Nanobody replacements at the surface of Mycoplasma SmpB

The surface this nanobody covers is a patch of strands and loops flanked by two helical segments, with aromatic and aliphatic side chains lying among polar groups. It belongs to Mycoplasma SsrA-binding protein, SmpB, which works with tmRNA to rescue stalled ribosomes.

Target sequence: MAKVIAKNPLARWNFDLLETYQAGLVLEGWEVKSIRQKKVDLRGAYCLFRKQELYVVNMHVDRYMNAEGNEKRDRKLLLKKQELRKLALSQKMRGLTIVPVTLTLSPRGLVKLTIALGRGKSKFDKREKIKERDQLRQNRSYF

Starting nanobody: QVQLVESGGGLVQPGRSLRLSCAASGYTIRGRLLAWYRQAPGKQRELVASILNARYTFYADSVKGRFTISRDNGKNTVYLQMNSLKPEDTAVYYCNVAALGYWGQGTQVTVSS

Folding the sequences together gives this model.
Amino acid sequence: MAKVIAKNPLARWNFDLLETYQAGLVLEGWEVKSIRQKKVDLRGAYCLFRKQELYVVNMHVDRYMNAEGNEKRDRKLLLKKQELRKLALSQKMRGLTIVPVTLTLSPRGLVKLTIALGRGKSKFDKREKIKERDQLRQNRSYF
Amino acid sequence: QVQLVESGGGLVQPGRSLRLSCAASGYTIRGRLLAWYRQAPGKQRELVASILNARYTFYADSVKGRFTISRDNGKNTVYLQMNSLKPEDTAVYYCNVAALGYWGQGTQVTVSS
């Protein structure tokens, strides 16, 4: 049974989540130790492609003791080639964002990241339209 | 055909301000996560700021309090207001729609005495 390490509380608040995938991550030893202590923050993280590889960006992992390293470095995600092709096509053709949802630790100690294709929620739904009209000068941009 | 065009860069003295713009055409930015990245010579491209909406914005620690990302969905444009510029901010700045992976030509910002 996988242990939940972190959730991205902003994912479902800000996106309509569609297809999900489970990915591995390329991690340094100190990062694994910090993740096992739940010293990780997924808020504001997202995924993007670079050179046909998928990376999670803006994922924070606290330093472990005296480790040297970048706490917010881009981290390569490990997925099957066909999953990467599917994600890349969906992102480009449907204009979706790839959003990290949940970080888990397997019983064998493998770190896994659940990611989802997401569509940003409109601020102009019925309830948000009222708020936007009242916030004329506070919110010059939305989404 | 989708295009992202960055503008507003230049040569400025430390402490001054610049406002970068990124206009999108052929693609509606509403509902999309937008970001500014920068790349200094010999360094990897790094995230500067990102925005989905007013409640979903993030900044690199090195620019917090000095830079403000914003968007105007009506003009299909994302902005980066850069105040209190430092020599360390010298880089080519790129805008990005996270869903599309586009990297335009960028706009050069140089902060020098």

All structures and binding outcomes here are predicted rather than measured. Numbering is sequential along each chain and follows no antibody scheme. Each variant is compared with the baseline, meaning the best design so far.

Here A99Y, in the binder's CDR3, is examined, and predicted binding is diminished by it. Ala99 rests against target Gln91, whereas the tyrosine variant cannot be placed reliably on the target. The ring may be too bulky, but there are no dependable contacts to confirm that. Alanine stays.

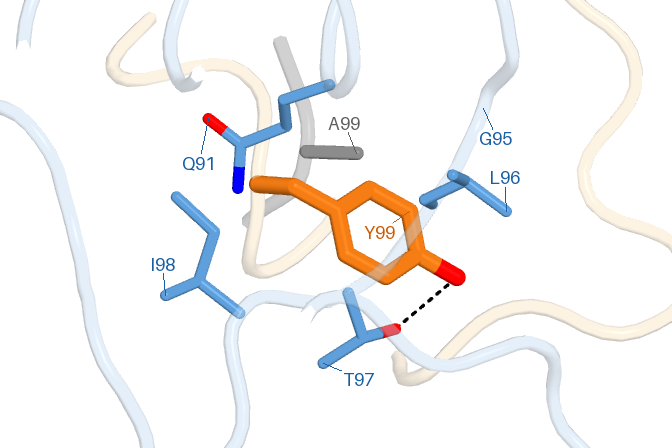
A99Y, with the old side chain in gray, the new one in orange, and target residues including Gln91, Gly95 and Thr97 in blue. In every panel, a dashed line is a polar contact in that particular model; the description keeps to bonds found in a majority of the models.

If we introduce Y56W in CDR2, what we see is much tighter predicted binding. Tyr56 lies against target Leu10, Asn14, Phe15 and Gly44, and tryptophan keeps these while reaching Ala45 too. The binder shifts, losing a backbone hydrogen bond between its Gly31 and target Gly120. The larger ring probably covers this largely nonpolar patch more fully. Trp56 joins the baseline.

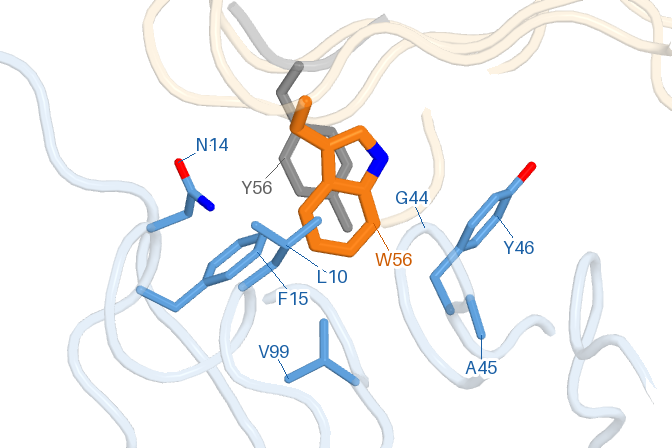
Y56W with target residues including Leu10, Asn14, Phe15, Gly44 and Ala45.

The A98N replacement in CDR3 enhances predicted affinity. Ala98 touches target Tyr46 and makes a backbone hydrogen bond to Gln91, while Asn98, in a shifted pose, hydrogen bonds to target Thr97. Binder Leu47 and Ala99 now meet target Tyr46 and binder Leu100 meets Gln91, although Ala99 leaves target Gly95. The gain may come from both the amide and the resettled neighbours. Asn98 is carried forward.

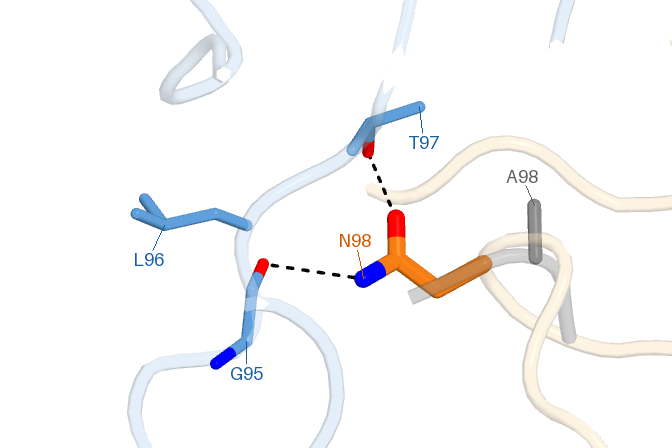
A98N beside target Gly95, Leu96 and Thr97, with the old binder overlaid on the new pose.

Here the reversal W56Y is examined, and it weakens modelled binding. In this baseline Trp56 covers target Leu10, Phe15, Gly44, Ala45 and Tyr46. Tyrosine picks up Asn14 and a hydrogen bond to the Ala45 backbone, and binder Tyr37 gains contact with target Val57, but the smaller ring no longer lies against Ala45 or Tyr46. Broad coverage seems worth more here than the hydrogen bond, so Trp56 stays.

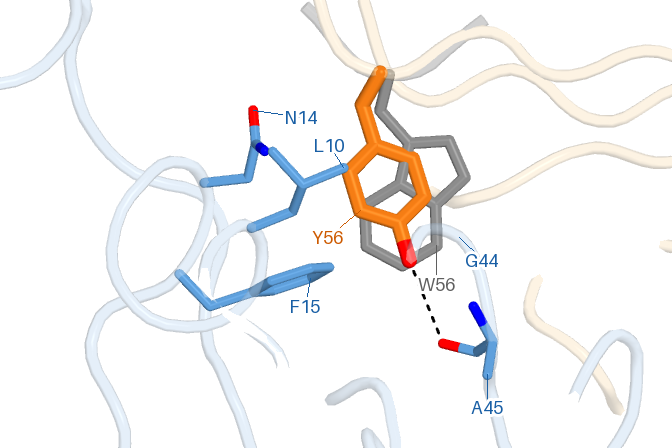
W56Y with target Leu10, Asn14, Phe15, Gly44 and Ala45, the old binder overlaid on the new pose.

With L100A in CDR3, what we see is steady predicted binding. Leu100 leans on target Gln91, while alanine only grazes Gln91 and Lys92. Nearby, binder Asn98 trades its bond to target Thr97 for one to the Cys47 backbone and contact with Tyr46. Binder Ala99 moves from target Tyr46 to Gly95, and binder Tyr102 loses its bond to Lys92. These exchanges may roughly cancel, and the baseline keeps leucine.

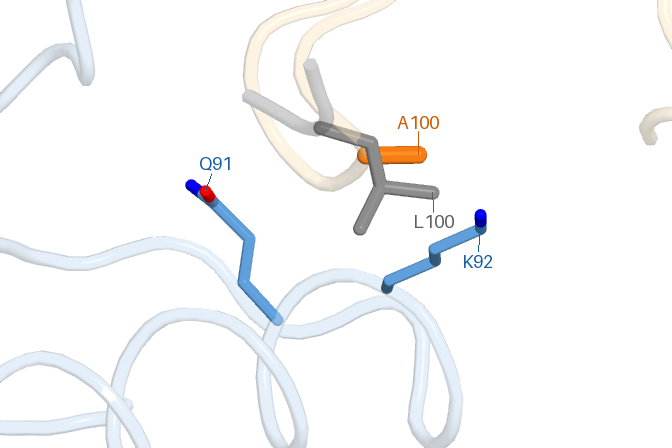
L100A beside target Gln91 and Lys92.

The T57I replacement in CDR2 is essentially neutral for computed affinity. Neither side chain makes a lasting contact with the target, which probably explains the tolerance. Neighbouring Trp56 loses its contact with target Phe15 at no evident cost. Thr57 is retained.

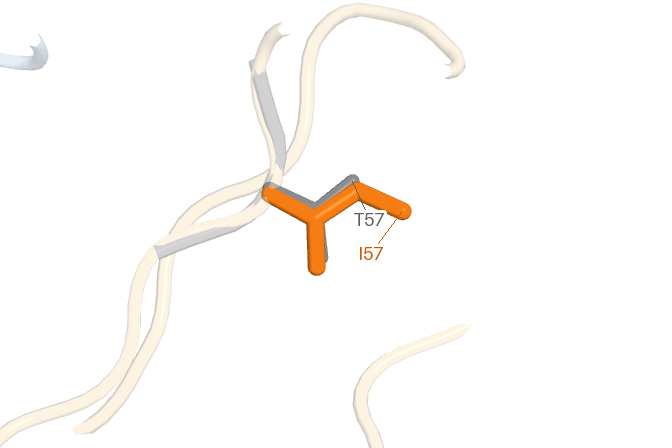
T57I, with the old binder overlaid on the new pose and no target residue near enough to draw.

Here N53D in CDR2 is examined, and predicted binding is greatly diminished. Asn53 hydrogen bonds to target Asn14, but with aspartate no trustworthy arrangement of the complex emerges. The two residues are nearly the same size, so the likely trouble is the lost amide donor or the added negative charge. Asn53 stays.

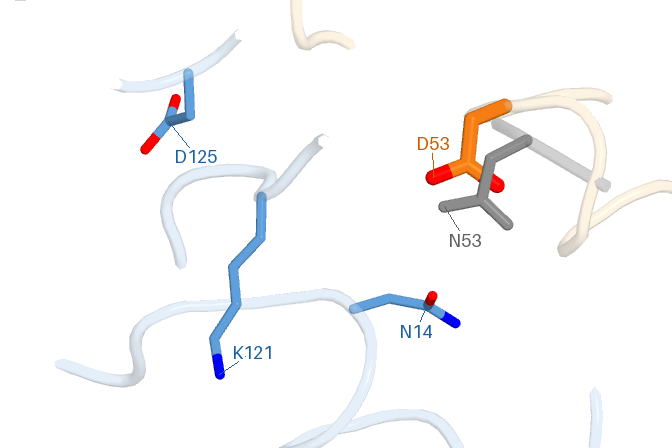
N53D with target Asn14, Lys121 and Asp125.

If we introduce F58P in CDR2, the prediction is far looser binding. Phe58 lies across target Leu10, Arg43 and Gly44, whereas proline merely brushes target Asn58. The pose moves, and binder Trp56 loses target Phe15 and Ala45. Proline removes an aromatic face and also restricts the backbone, and either could be responsible. The baseline keeps Phe58.

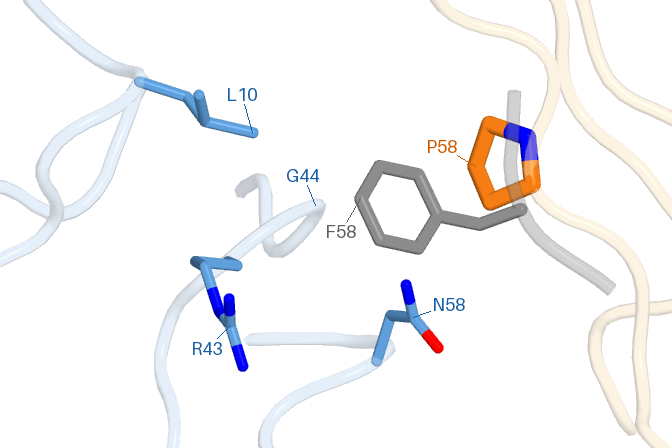
F58P with target Leu10, Arg43, Gly44 and Asn58.

The L33V replacement in CDR1 leaves predicted affinity about level. Leu33 contacts target Tyr46, and valine keeps that contact and adds Phe15. Binder Leu52 reaches target Gly120 and binder Asn53 bonds to the target Lys121 backbone, while binder Leu47 and Trp56 lose Tyr46 and Ala45 respectively. Either aliphatic side chain appears adequate beside these target rings. Leu33 remains.

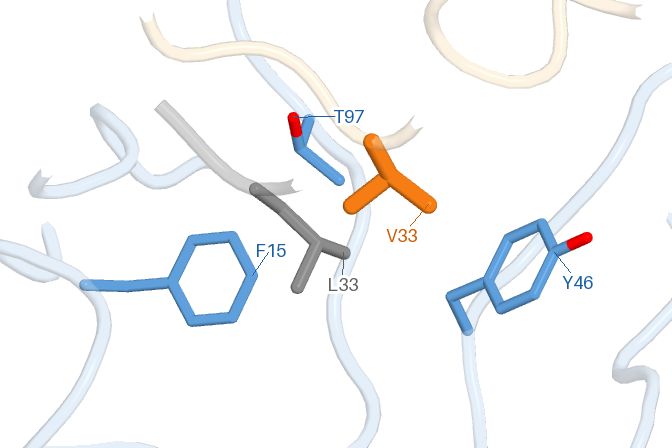
L33V with target Phe15, Tyr46 and Thr97.

Here Y59Q in CDR2 is examined, and modelled binding is largely unaffected. Neither residue engages the target consistently, so this ring, unlike that of adjacent Phe58, seems dispensable for the interface. The baseline is unchanged.

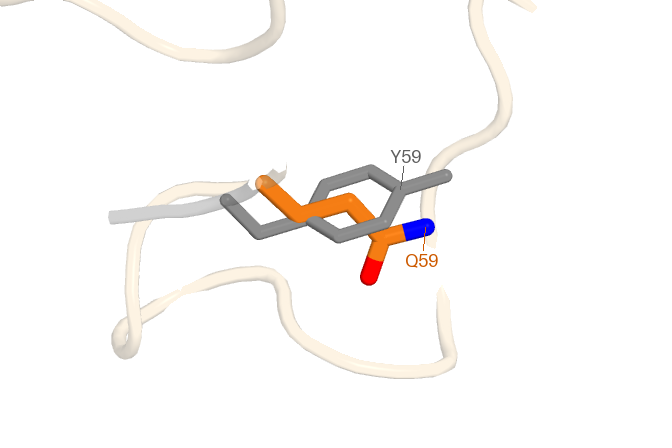
Y59Q, with no target residue near enough to draw.

If we introduce G101D in CDR3, we see tighter predicted binding. Gly101 has no persistent target contact, while aspartate sits against target Phe49 and hydrogen bonds to the backbone of Lys51. A carboxylate is a good acceptor for a backbone NH, and it plausibly adds an anchor at a previously unused position. Asp101 enters the baseline.

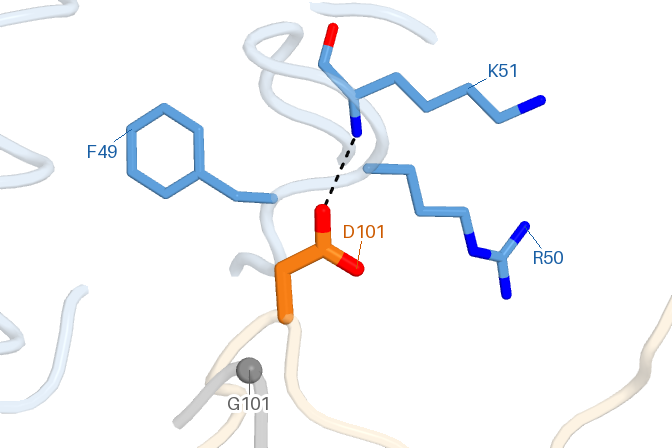
G101D with target Phe49, Arg50 and Lys51.

The N98Y replacement sharply reduces predicted affinity. Asn98 now makes a backbone hydrogen bond to target Gln91 and also bonds to Thr97 and the Leu96 backbone. The tyrosine variant has no reliably modelled binding mode. Since both alanine and asparagine are accommodated here, bulk is a likely problem in addition to the lost amide. Asn98 is kept.

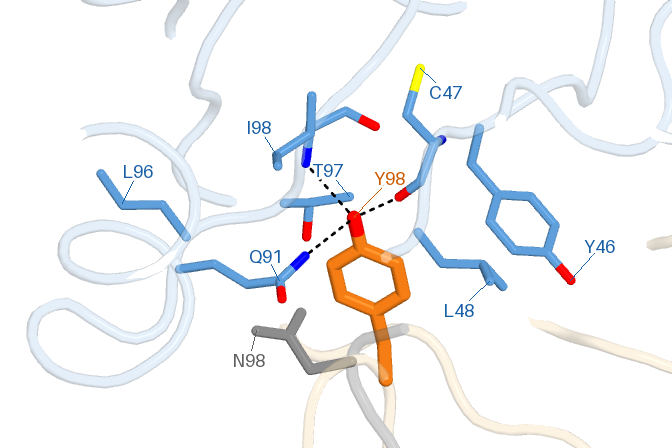
N98Y with target residues including Tyr46, Gln91, Leu96 and Thr97.

Here A99N is examined, and computed binding falls steeply. Ala99 nestles against target Tyr46 and Leu48, with a backbone hydrogen bond to Gln91. Asparagine loses that bond but keeps the packing, adds target Cys47, and bonds to the Cys47 and Phe49 backbones. Elsewhere, binder Tyr27 bonds to the Gln91 backbone, and Trp56 exchanges target Ala45 and Tyr46 for Asn14. The contacts do not readily explain so large a loss, though the tyrosine result also suggests that this position needs to be small. Ala99 stays.

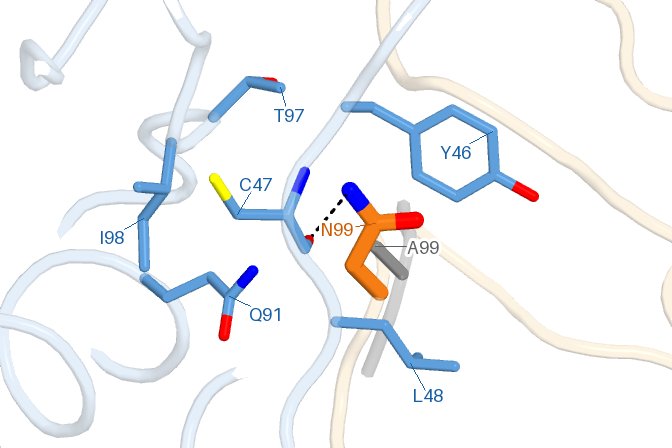
A99N with target residues including Tyr46, Cys47, Leu48 and Gln91.

If we introduce N53L, binding is predicted to be much looser. The hydrogen bond from Asn53 to target Asn14 disappears, and the binder adopts a different pose in which leucine only skims target Asn58. With aspartate and leucine both faring badly, the neutral amide looks more important than size alone. Asn53 is retained.

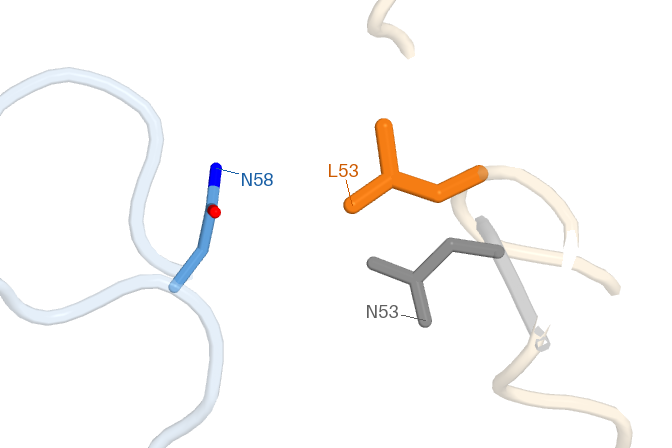
N53L near target Asn58, with the old binder overlaid on the new pose.

The Y102T replacement in CDR3 is about neutral with respect to predicted affinity. Tyr102 lies against target Lys92 and hydrogen bonds to it, while threonine holds no regular contact. That interaction apparently contributes little, perhaps because water serves a flexible lysine equally well. Tyr102 remains.

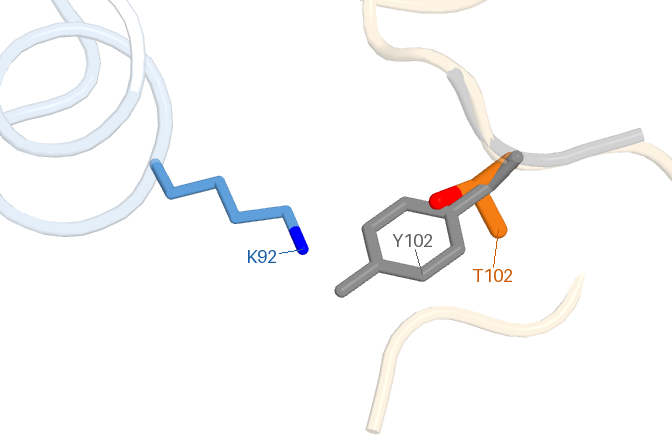
Y102T beside target Lys92.

The best design overall is Y56W/A98N/G101D, which has a confidently modelled interface and is predicted to bind far better than the starting nanobody.

Final sequence: QVQLVESGGGLVQPGRSLRLSCAASGYTIRGRLLAWYRQAPGKQRELVASILNARWTFYADSVKGRFTISRDNGKNTVYLQMNSLKPEDTAVYYCNVNALDYWGQGTQVTVSS

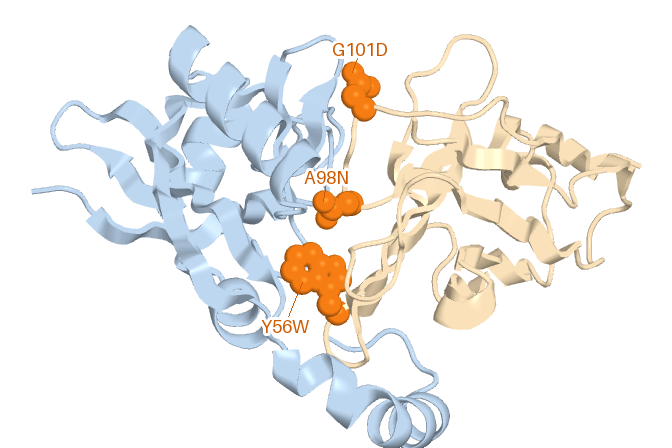
The whole final complex, with the target in pale blue, the binder in pale orange, and the Y56W/A98N/G101D side chains as orange spheres.

Against this surface, the predictions favor broad aromatic coverage from CDR2, with tryptophan at binder position 56 and phenylalanine at 58 around target Leu10 and Gly44, alongside asparagine at 53 to pair with target Asn14. In CDR3 they favor compact side chains: asparagine at 98 for target Thr97 and the Leu96 backbone, alanine at 99 against target Tyr46 and Leu48, and aspartate at 101 reaching target Phe49 and the Lys51 backbone.

Binder positions 33, 57, 59, 100 and 102 each tolerate the one replacement tried, without a predicted gain. The changes the predictions argue against are aspartate or leucine at 53, a return to tyrosine at 56, proline at 58, tyrosine at 98, and enlarging Ala99 to tyrosine or asparagine, even where the new residue appears to add hydrogen bonds.